# Mutations in a minibinder against a Thioalkalivibrio Xcc1710-like domain-containing protein

The binder covers a surface of the Xcc1710-like domain-containing protein from Thioalkalivibrio that is built from loop, strand and helix. Aromatic and aliphatic side chains lie there alongside a glutamine, several arginines and a few acidic residues. The binder, a helical minibinder of 91 residues, meets this surface mainly through its fourth helix and the flanking loops. All structures and binding effects described here are computational predictions rather than measurements.

Target sequence: MLFSEVTSEESYIVTGYESGAVGINQVGYTRSLIVRPNALQQDWPVDTIDALAVEHLQSVIDHPPEVLLIGTGEVQRFPDRVVWRHLRSEGFGVEIMDTAAACRTYNLIMAEGREVAAALIIDGGD

Starting binder sequence: MSKKKKKLRKVKKKLIKLLKSVGKEEKELLKKYKDQLEKLFEEAENDDDDEYGVARLASFGRSLANDPELEKLQDSPKFQKFLKTAKEATQ

Computed backbone of the complex, before any changes:
């Protein structure tokens, strides 16, 4: 799992989405990731929503945003009830949507100046 | 039948009316969501955890509201009424 950061004068912006890949600052990623305006967590080991567990979101829980977006892949699905209830108990907003919608919503929330994190499952392309 | 389950059935009825009222192009756009939504309603009706079931439907409704392929439907009174009914069912 790789972490990257940018200066406060730069932000990680989603620049594209297609089946199997997400573009961030014009770099294509084919593995799931967690993106924040100032940080990028690469090679996030969650290939499907069914594999998502609370420990996979520990970095988000440790540094809570105002809103966490969970992009569930090409099709909107919902996390397991244990995961959902834990996240609901954390006090930040949680929105669950397909990954394309999460990418668009992330950019919109970031443009509003709100603190957002997007955990993006990338499951297409195979 | 609980108040939340009655609200969920009302949302299902409005979806069926919406699907009957839209044109062929819009119906194809909604097709990918139809089976998923019917399954979500069945699971929510049979699930003792009403809060979890409602949260799943709320999440699905937001995906519909934010889907650019459904942009043609944003001005449809029946689509907006469906979204409003779904939002109210999650309260």
């Amino acid at each position: 799992m790789l972490f990257s950061e940018v200066t406060s004068e730069e932000s990680y912006i989603v620049t594209g989405y297609e089946s199997g890949a997400v573009g961030i600052n014009q770099v294509g990623y084919t593995r799931s990731l967690i993106v924040r305006p100032n940080a990028l967590q690469q090679d996030w080991p969650v290939d499907t929503i069914d594999a998502l567990a609370v420990e996979h979101l520990q970095s988000v829980i440790d540094h809570p945003p105002e809103v966490l977006l969970i992009g569930t892949g090409e099709v909107q699905r919902f996390p397991d009830r244990v995961v959902w209830r834990h996240l609901r108990s954390e006090g930040f907003g949680v929105e669950i949507m397909d990954t394309a919608a999460a990418c668009r919503t992330y950019n919109l929330i970031m443009a509003e100046g709100r603190e957002v994190a997007a955990a993006l499952i990338i499951d297409g392309g195979d | 039948m609980s108040k939340k389950k009655k609200k969920l059935r009302k949302v299902k009825k409005k979806l069926i009316k919406l699907l009957k009222s839209v044109g062929k192009e819009e119906k194809e756009l909604l097709k990918k969501y139809k089976d998923q939504l019917e399954k979500l309603f069945e699971e929510a009706e049979n699930d003792d955890d009403d809060e979890y079931g409602v949260a799943r439907l709320a999440s699905f409704g937001r995906s519909l509201a934010n889907d650019p392929e459904l942009e043609k439907l944003q001005d449809s009174p029946k689509f907006q009424k469906f979204l409003k009914t779904a939002k109210e069912a999650t309260q």

Each candidate is made from, and compared with, the current lead, which is initially the starting design.

## Asp49Glu, Tyr52Val and Ser59Leu

Binder loop residue Asp49 forms salt bridges with target Arg81 and Arg85. On binder helix 4, Tyr52 lies against target Phe78, Asp80, Arg81 and Trp84 and hydrogen-bonds to the Pro79 backbone. Binder Ser59 touches target Phe78 and Ile96 and hydrogen-bonds to Gln76 and the Ile96 backbone. In summary, the three mutations are predicted to be a large setback.

The candidate cannot be placed reliably on the target, so its contacts are unknown. Losing the broad tyrosine ring is a plausible cause, although the mutations are not tested separately.

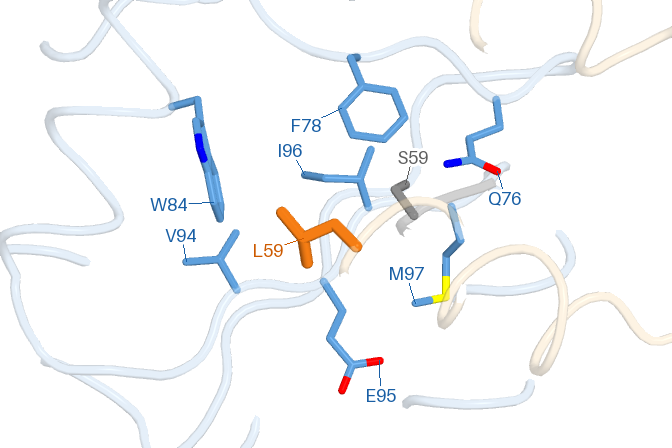
Ser59Leu, with the old side chain in gray, the new one in orange and target residues, including Gln76, Phe78 and Ile96, in blue. Only one of the repeated predictions is pictured each time, with dashes for its possible hydrogen bonds; the description keeps to bonds found in a majority of the models.

## Ser59Val

This mutation replaces binder Ser59, which hydrogen-bonds to target Gln76 and the Ile96 backbone, with a small branched residue. Should it be made, recognition of the target is expected to continue essentially unaltered.

Val59 rests against target Gln76 and Phe78 and bonds to Gln76 through its own backbone. Binder Arg62 picks up a hydrogen bond to the target Ile96 backbone, while some contacts elsewhere lapse. Gains and losses may cancel, and the starting design remains the current lead.

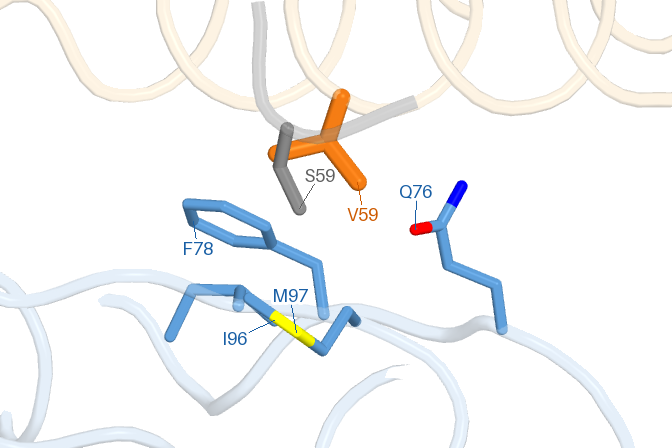
Ser59Val beside target Gln76, Phe78, Ile96 and Met97.

## Ser59Gly

Here binder Ser59 loses the side chain that sits by target Gln76, Phe78 and Ile96. Introducing Ser59Gly decreases the binder's predicted affinity for the target.

No dependable bound arrangement emerges, and serine stays. Glycine offers little packing surface and tends to destabilize helices, either of which could explain why it fares worse than valine.

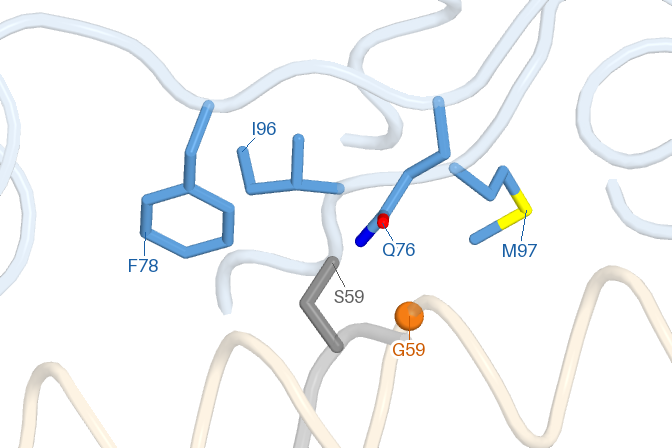
Ser59Gly with target Gln76, Phe78, Ile96 and Met97.

## Asp49Lys, Arg56Met and Pro68Ile

Binder Asp49 pairs with target Arg81 and Arg85, binder Arg56 on helix 4 leans on target Phe78, and binder loop residue Pro68 meets target Arg104. Carrying the three mutations, the binder forms a modelled interaction weaker than that of the current lead.

Its placement is too uncertain to assign contacts, and it is set aside. Lys49 would bring a positive charge near two target arginines, so repulsion may contribute, but the other mutations could matter as well.

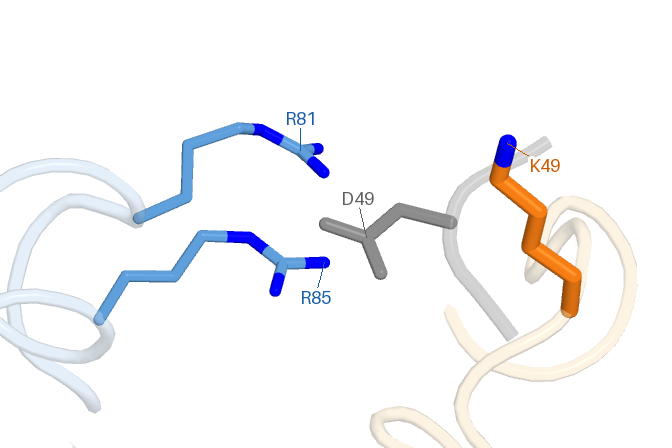
Asp49Lys near target Arg81 and Arg85, with the candidate overlaid on the earlier design's pose.

## Arg56Lys and Asp67Gln

Binder Arg56 rests on target Phe78, while binder Asp67, in the loop after helix 4, only grazes target Arg104. Given these two mutations, the candidate is expected to surpass the current lead in binding by a wide margin.

Lys56 keeps the contact with target Phe78, and Gln67 hydrogen-bonds to target Asp98. Lysine may fit the aromatic ring better while preserving the positive charge, and glutamine may relieve repulsion between two aspartates. Neither can be credited alone, and both are carried forward.

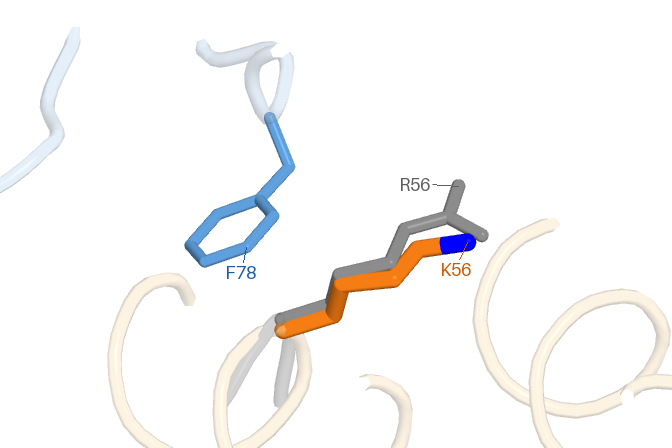
Arg56Lys next to target Phe78.

## Lys24Pro, Ser59Ala and Ser63Phe

Binder Lys24, on helix 2, has no persistent target contact. Binder Ser59 touches target Phe78 and bonds to Gln76 and the Ile96 backbone, and binder Ser63, one turn along helix 4, touches only target Gln76. Predicted affinity for this combination is classed as improved.

Pro24 makes no lasting contact either, and Ala59 lies against target Phe78 and Ile96. Phe63 spreads across target Gln76, Met97, Asp98 and Ala101. Burial of this wider patch is a likely source of the gain, although the candidate does not isolate it. All three mutations enter the current lead.

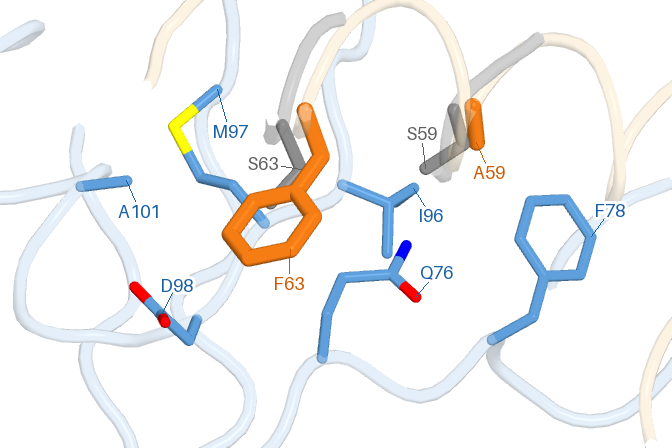
Ser63Phe and Ser59Ala among target Gln76, Phe78, Ile96, Met97, Asp98 and Ala101.

## Asn66Ile

At the end of binder helix 4, Asn66 hydrogen-bonds to target Arg104 and Thr105. The prediction for Asn66Ile amounts to an improvement.

Ile66 trades those bonds for contact with target Met97, which binder Phe63 also touches. Exposed hydrogen bonds compete with water, so enlarging a nonpolar cluster may be worth more here. The mutation is retained.

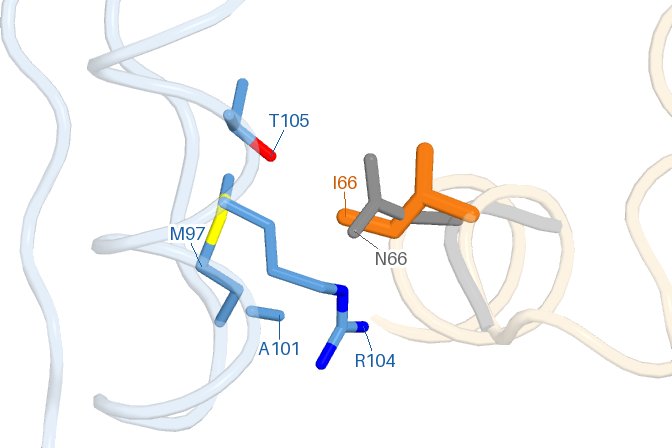
Asn66Ile with target Met97, Ala101, Arg104 and Thr105.

## Gly61Val

Binder Gly61 lies on helix 4 but does not steadily engage the target. Should it become valine, recognition of the target is predicted to deteriorate.

Val61 gains no contact, and binder Gln36 on helix 3 loses its hydrogen bond to the target Gln76 backbone. The added bulk may disturb how the binder's helices fit together. Glycine is kept.

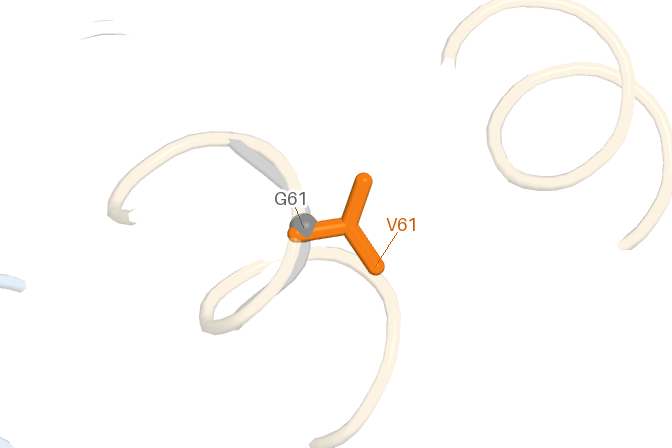
Gly61Val, with no target residue near enough to be drawn.

## Arg62Gln

On binder helix 4, Arg62 lies against target Glu95 and forms a salt bridge with it. Introducing Arg62Gln leaves computed affinity about the same.

Gln62 has no regular partner on the target, which suggests that the salt bridge contributes little net energy, as is common for exposed ion pairs. The current lead keeps arginine.

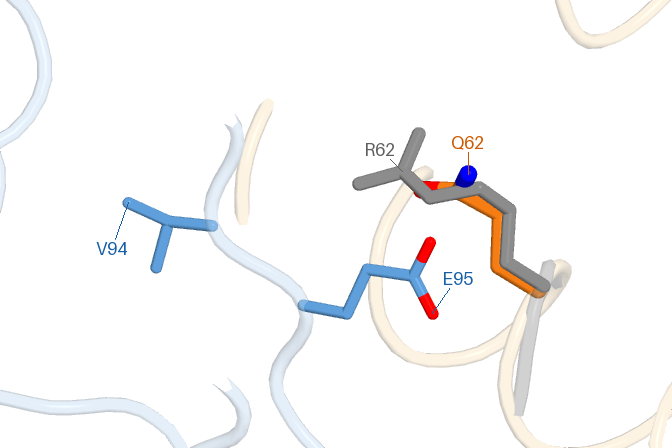
Arg62Gln beside target Val94 and Glu95.

## Glu26Asn, Phe60Met and Gln67Asp

Binder Glu26, on helix 2, has no stable target contact, and binder Phe60 on helix 4 just brushes target Gln76. In the current lead, binder Gln67 only skims target Ala101 and Arg104. With these mutations, the binder forms an interaction predicted to be weaker than that of the current lead.

Asn26 and Met60 behave at the interface much like their predecessors, while Asp67 loses its marginal contacts and binder Arg62 stops packing against target Glu95. Restoring an acid near target Asp98, or removing a ring that may brace the binder, could be responsible. None of the three is adopted.

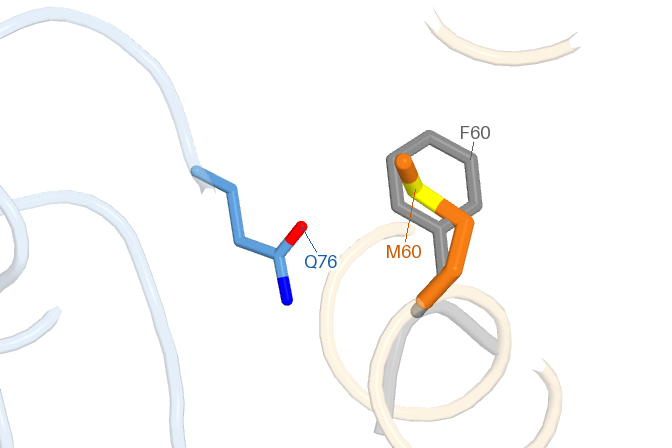
Phe60Met near target Gln76.

## Ala59Asn, Phe63His and Pro68Phe

Binder Ala59 touches target Phe78 and Ile96, binder Phe63 covers target Gln76, Met97, Asp98 and Ala101, and binder Pro68 meets target Arg104. Given all three mutations, the candidate is expected to fall far short of the current lead in binding.

The binder shifts on the target. Asn59 adds a hydrogen bond to target Gln76, but His63 reaches only target Gln76 and Met97, Phe68 disengages, and binder Ile66 leaves Met97. New contacts from binder Gln36, Leu70 and Phe79 apparently do not compensate. Disruption of the nonpolar cluster is a reasonable explanation, and the current lead stands.

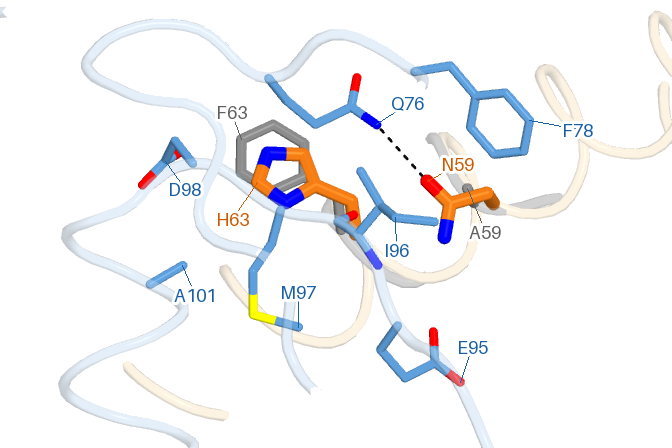
Phe63His and Ala59Asn with target residues including Gln76, Phe78, Ile96, Met97 and Ala101.

## Ala59Ser

This mutation returns binder Ala59, which contacts target Phe78 and Ile96, to serine. Its predicted affinity is classed as essentially unaltered.

Ser59 now touches only target Phe78, without its former hydrogen bonds. The hydroxyl appears dispensable, and Ser59Ala probably contributed little to the earlier gain it accompanied. Alanine remains in place.

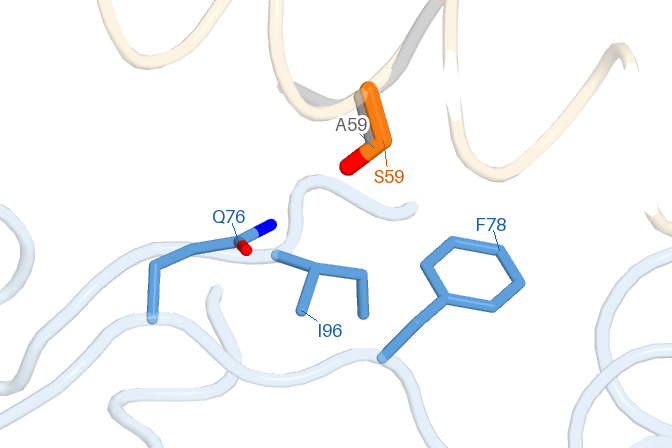
Ala59Ser beside target Gln76, Phe78 and Ile96.

## Leu19Ala

Binder Leu19 belongs to helix 1 and has no sustained contact with the target. In sum, shortening it to alanine is a predicted improvement.

Ala19 does not engage the target either. Binder Phe60 now settles against target Gln76, while binder Ala59 loses touch with target Ile96. A small repacking of the helices is possible, but the contacts do not clearly explain the gain. This candidate becomes the current lead.

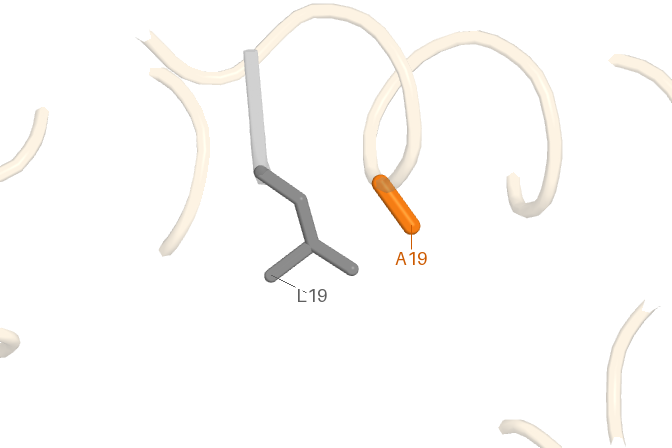
Leu19Ala, with the old binder overlaid on the new pose and no target residue close enough to be drawn.

## Tyr52Asp

Binder Tyr52 nestles among target Phe78, Asp80, Arg81 and Trp84 and hydrogen-bonds to the backbones of Pro79 and Arg81. Should Tyr52Asp be made, recognition of the target is expected to deteriorate.

Asp52 exchanges all of these for a salt bridge with target Arg88, and contacts rearrange along helix 4. A short charged side chain presumably cannot replace a ring that both buries surface and anchors a hydroxyl, which also fits the loss predicted for the Val52 candidate. Tyrosine is kept.

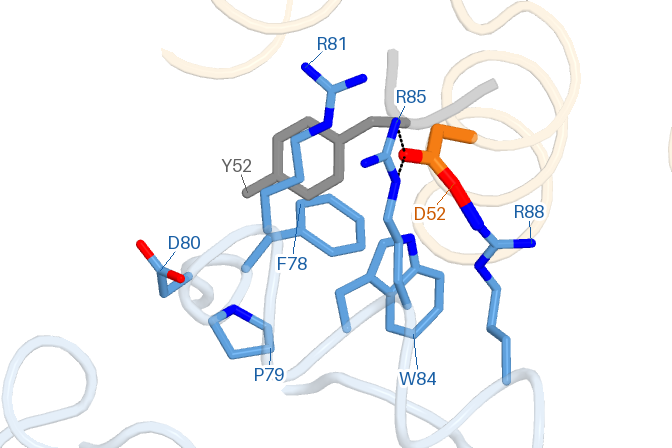
Tyr52Asp with target residues including Phe78, Pro79, Arg81, Trp84 and Arg88.

## Lys56Leu

Binder Lys56 lies against target Phe78. Introducing leucine in its place sharply decreases predicted affinity.

The candidate has no well-defined position on the target and is not taken further. Together with the Met56 candidate, this suggests that hydrophobicity alone is insufficient here. The positive charge of lysine, perhaps through a cation–π interaction, and its flexibility may both matter.

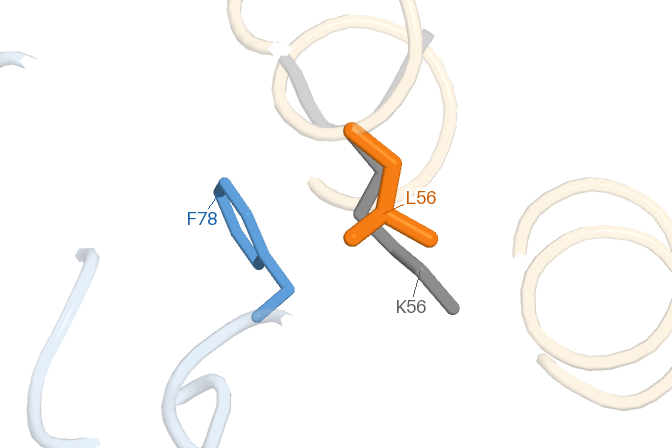
Lys56Leu next to target Phe78.

## Lys56Arg, Phe63Ser and Lys78Glu

Binder Lys56 contacts target Phe78, and binder Phe63 spans target Gln76, Met97, Asp98 and Ala101. The binder's own Lys78, on helix 6, has no consistent target contact. Carrying these mutations, the binder forms a modelled interaction far weaker than that of the current lead.

Arg56 still meets target Phe78 and binder Glu78 stays unengaged, but Ser63 loses target Asp98 and Ala101. Binder Phe60 leaves target Gln76, while binder Gln67 regains its bond to target Asp98. Both helix 4 mutations undo parts of earlier favorable combinations, so either may account for the loss. The candidate is not adopted.

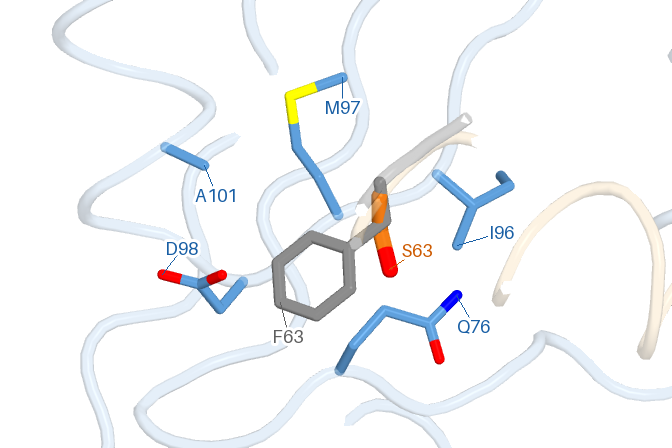
Phe63Ser with target Gln76, Ile96, Met97, Asp98 and Ala101.

## The final design

The best design overall is the Leu19Ala candidate, which also carries Lys24Pro, Arg56Lys, Ser59Ala, Ser63Phe, Asn66Ile and Asp67Gln. It is predicted to bind far better than the starting design, and its interface is modelled with confidence.

Final binder sequence: MSKKKKKLRKVKKKLIKLAKSVGPEEKELLKKYKDQLEKLFEEAENDDDDEYGVAKLAAFGRFLAIQPELEKLQDSPKFQKFLKTAKEATQ

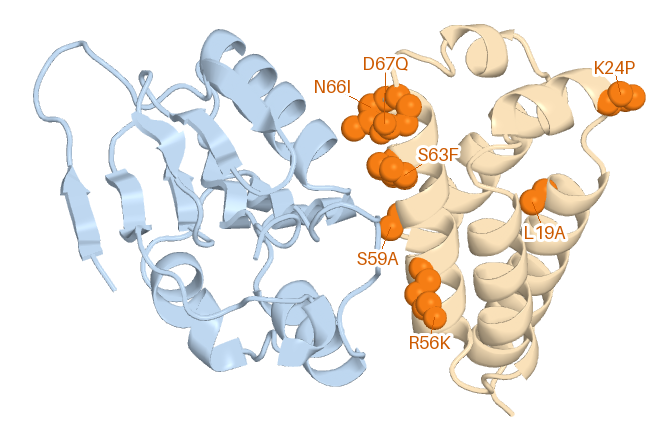
The whole final complex, with the target in pale blue, the binder in pale orange and side chains that differ from the start as orange spheres.

## What the predictions favor on this surface

The predictions favor a helix with two aromatic anchors. Binder Tyr52 occupies the site around target Phe78, Arg81 and Trp84, while binder Phe63 covers target Gln76, Met97, Asp98 and Ala101, with binder Ile66 extending the nonpolar contact on Met97. Between the anchors, binder position 56 does best with lysine against target Phe78, and position 59 accepts a small side chain such as alanine, serine or valine. Binder Asp47, Asp49 and Glu51 complement target Arg81 and Arg88, although their individual worth is untested, whereas the salt bridge from binder Arg62 appears optional.

Single mutations in the binder argue against aspartate at 52, leucine at 56, glycine at 59 and valine at 61. Combined mutations argue, less directly, against lysine at 49, smaller polar residues at 63 and aspartate at 67. Positions without steady target contact also deserve attention, since alanine is favored over leucine at binder position 19.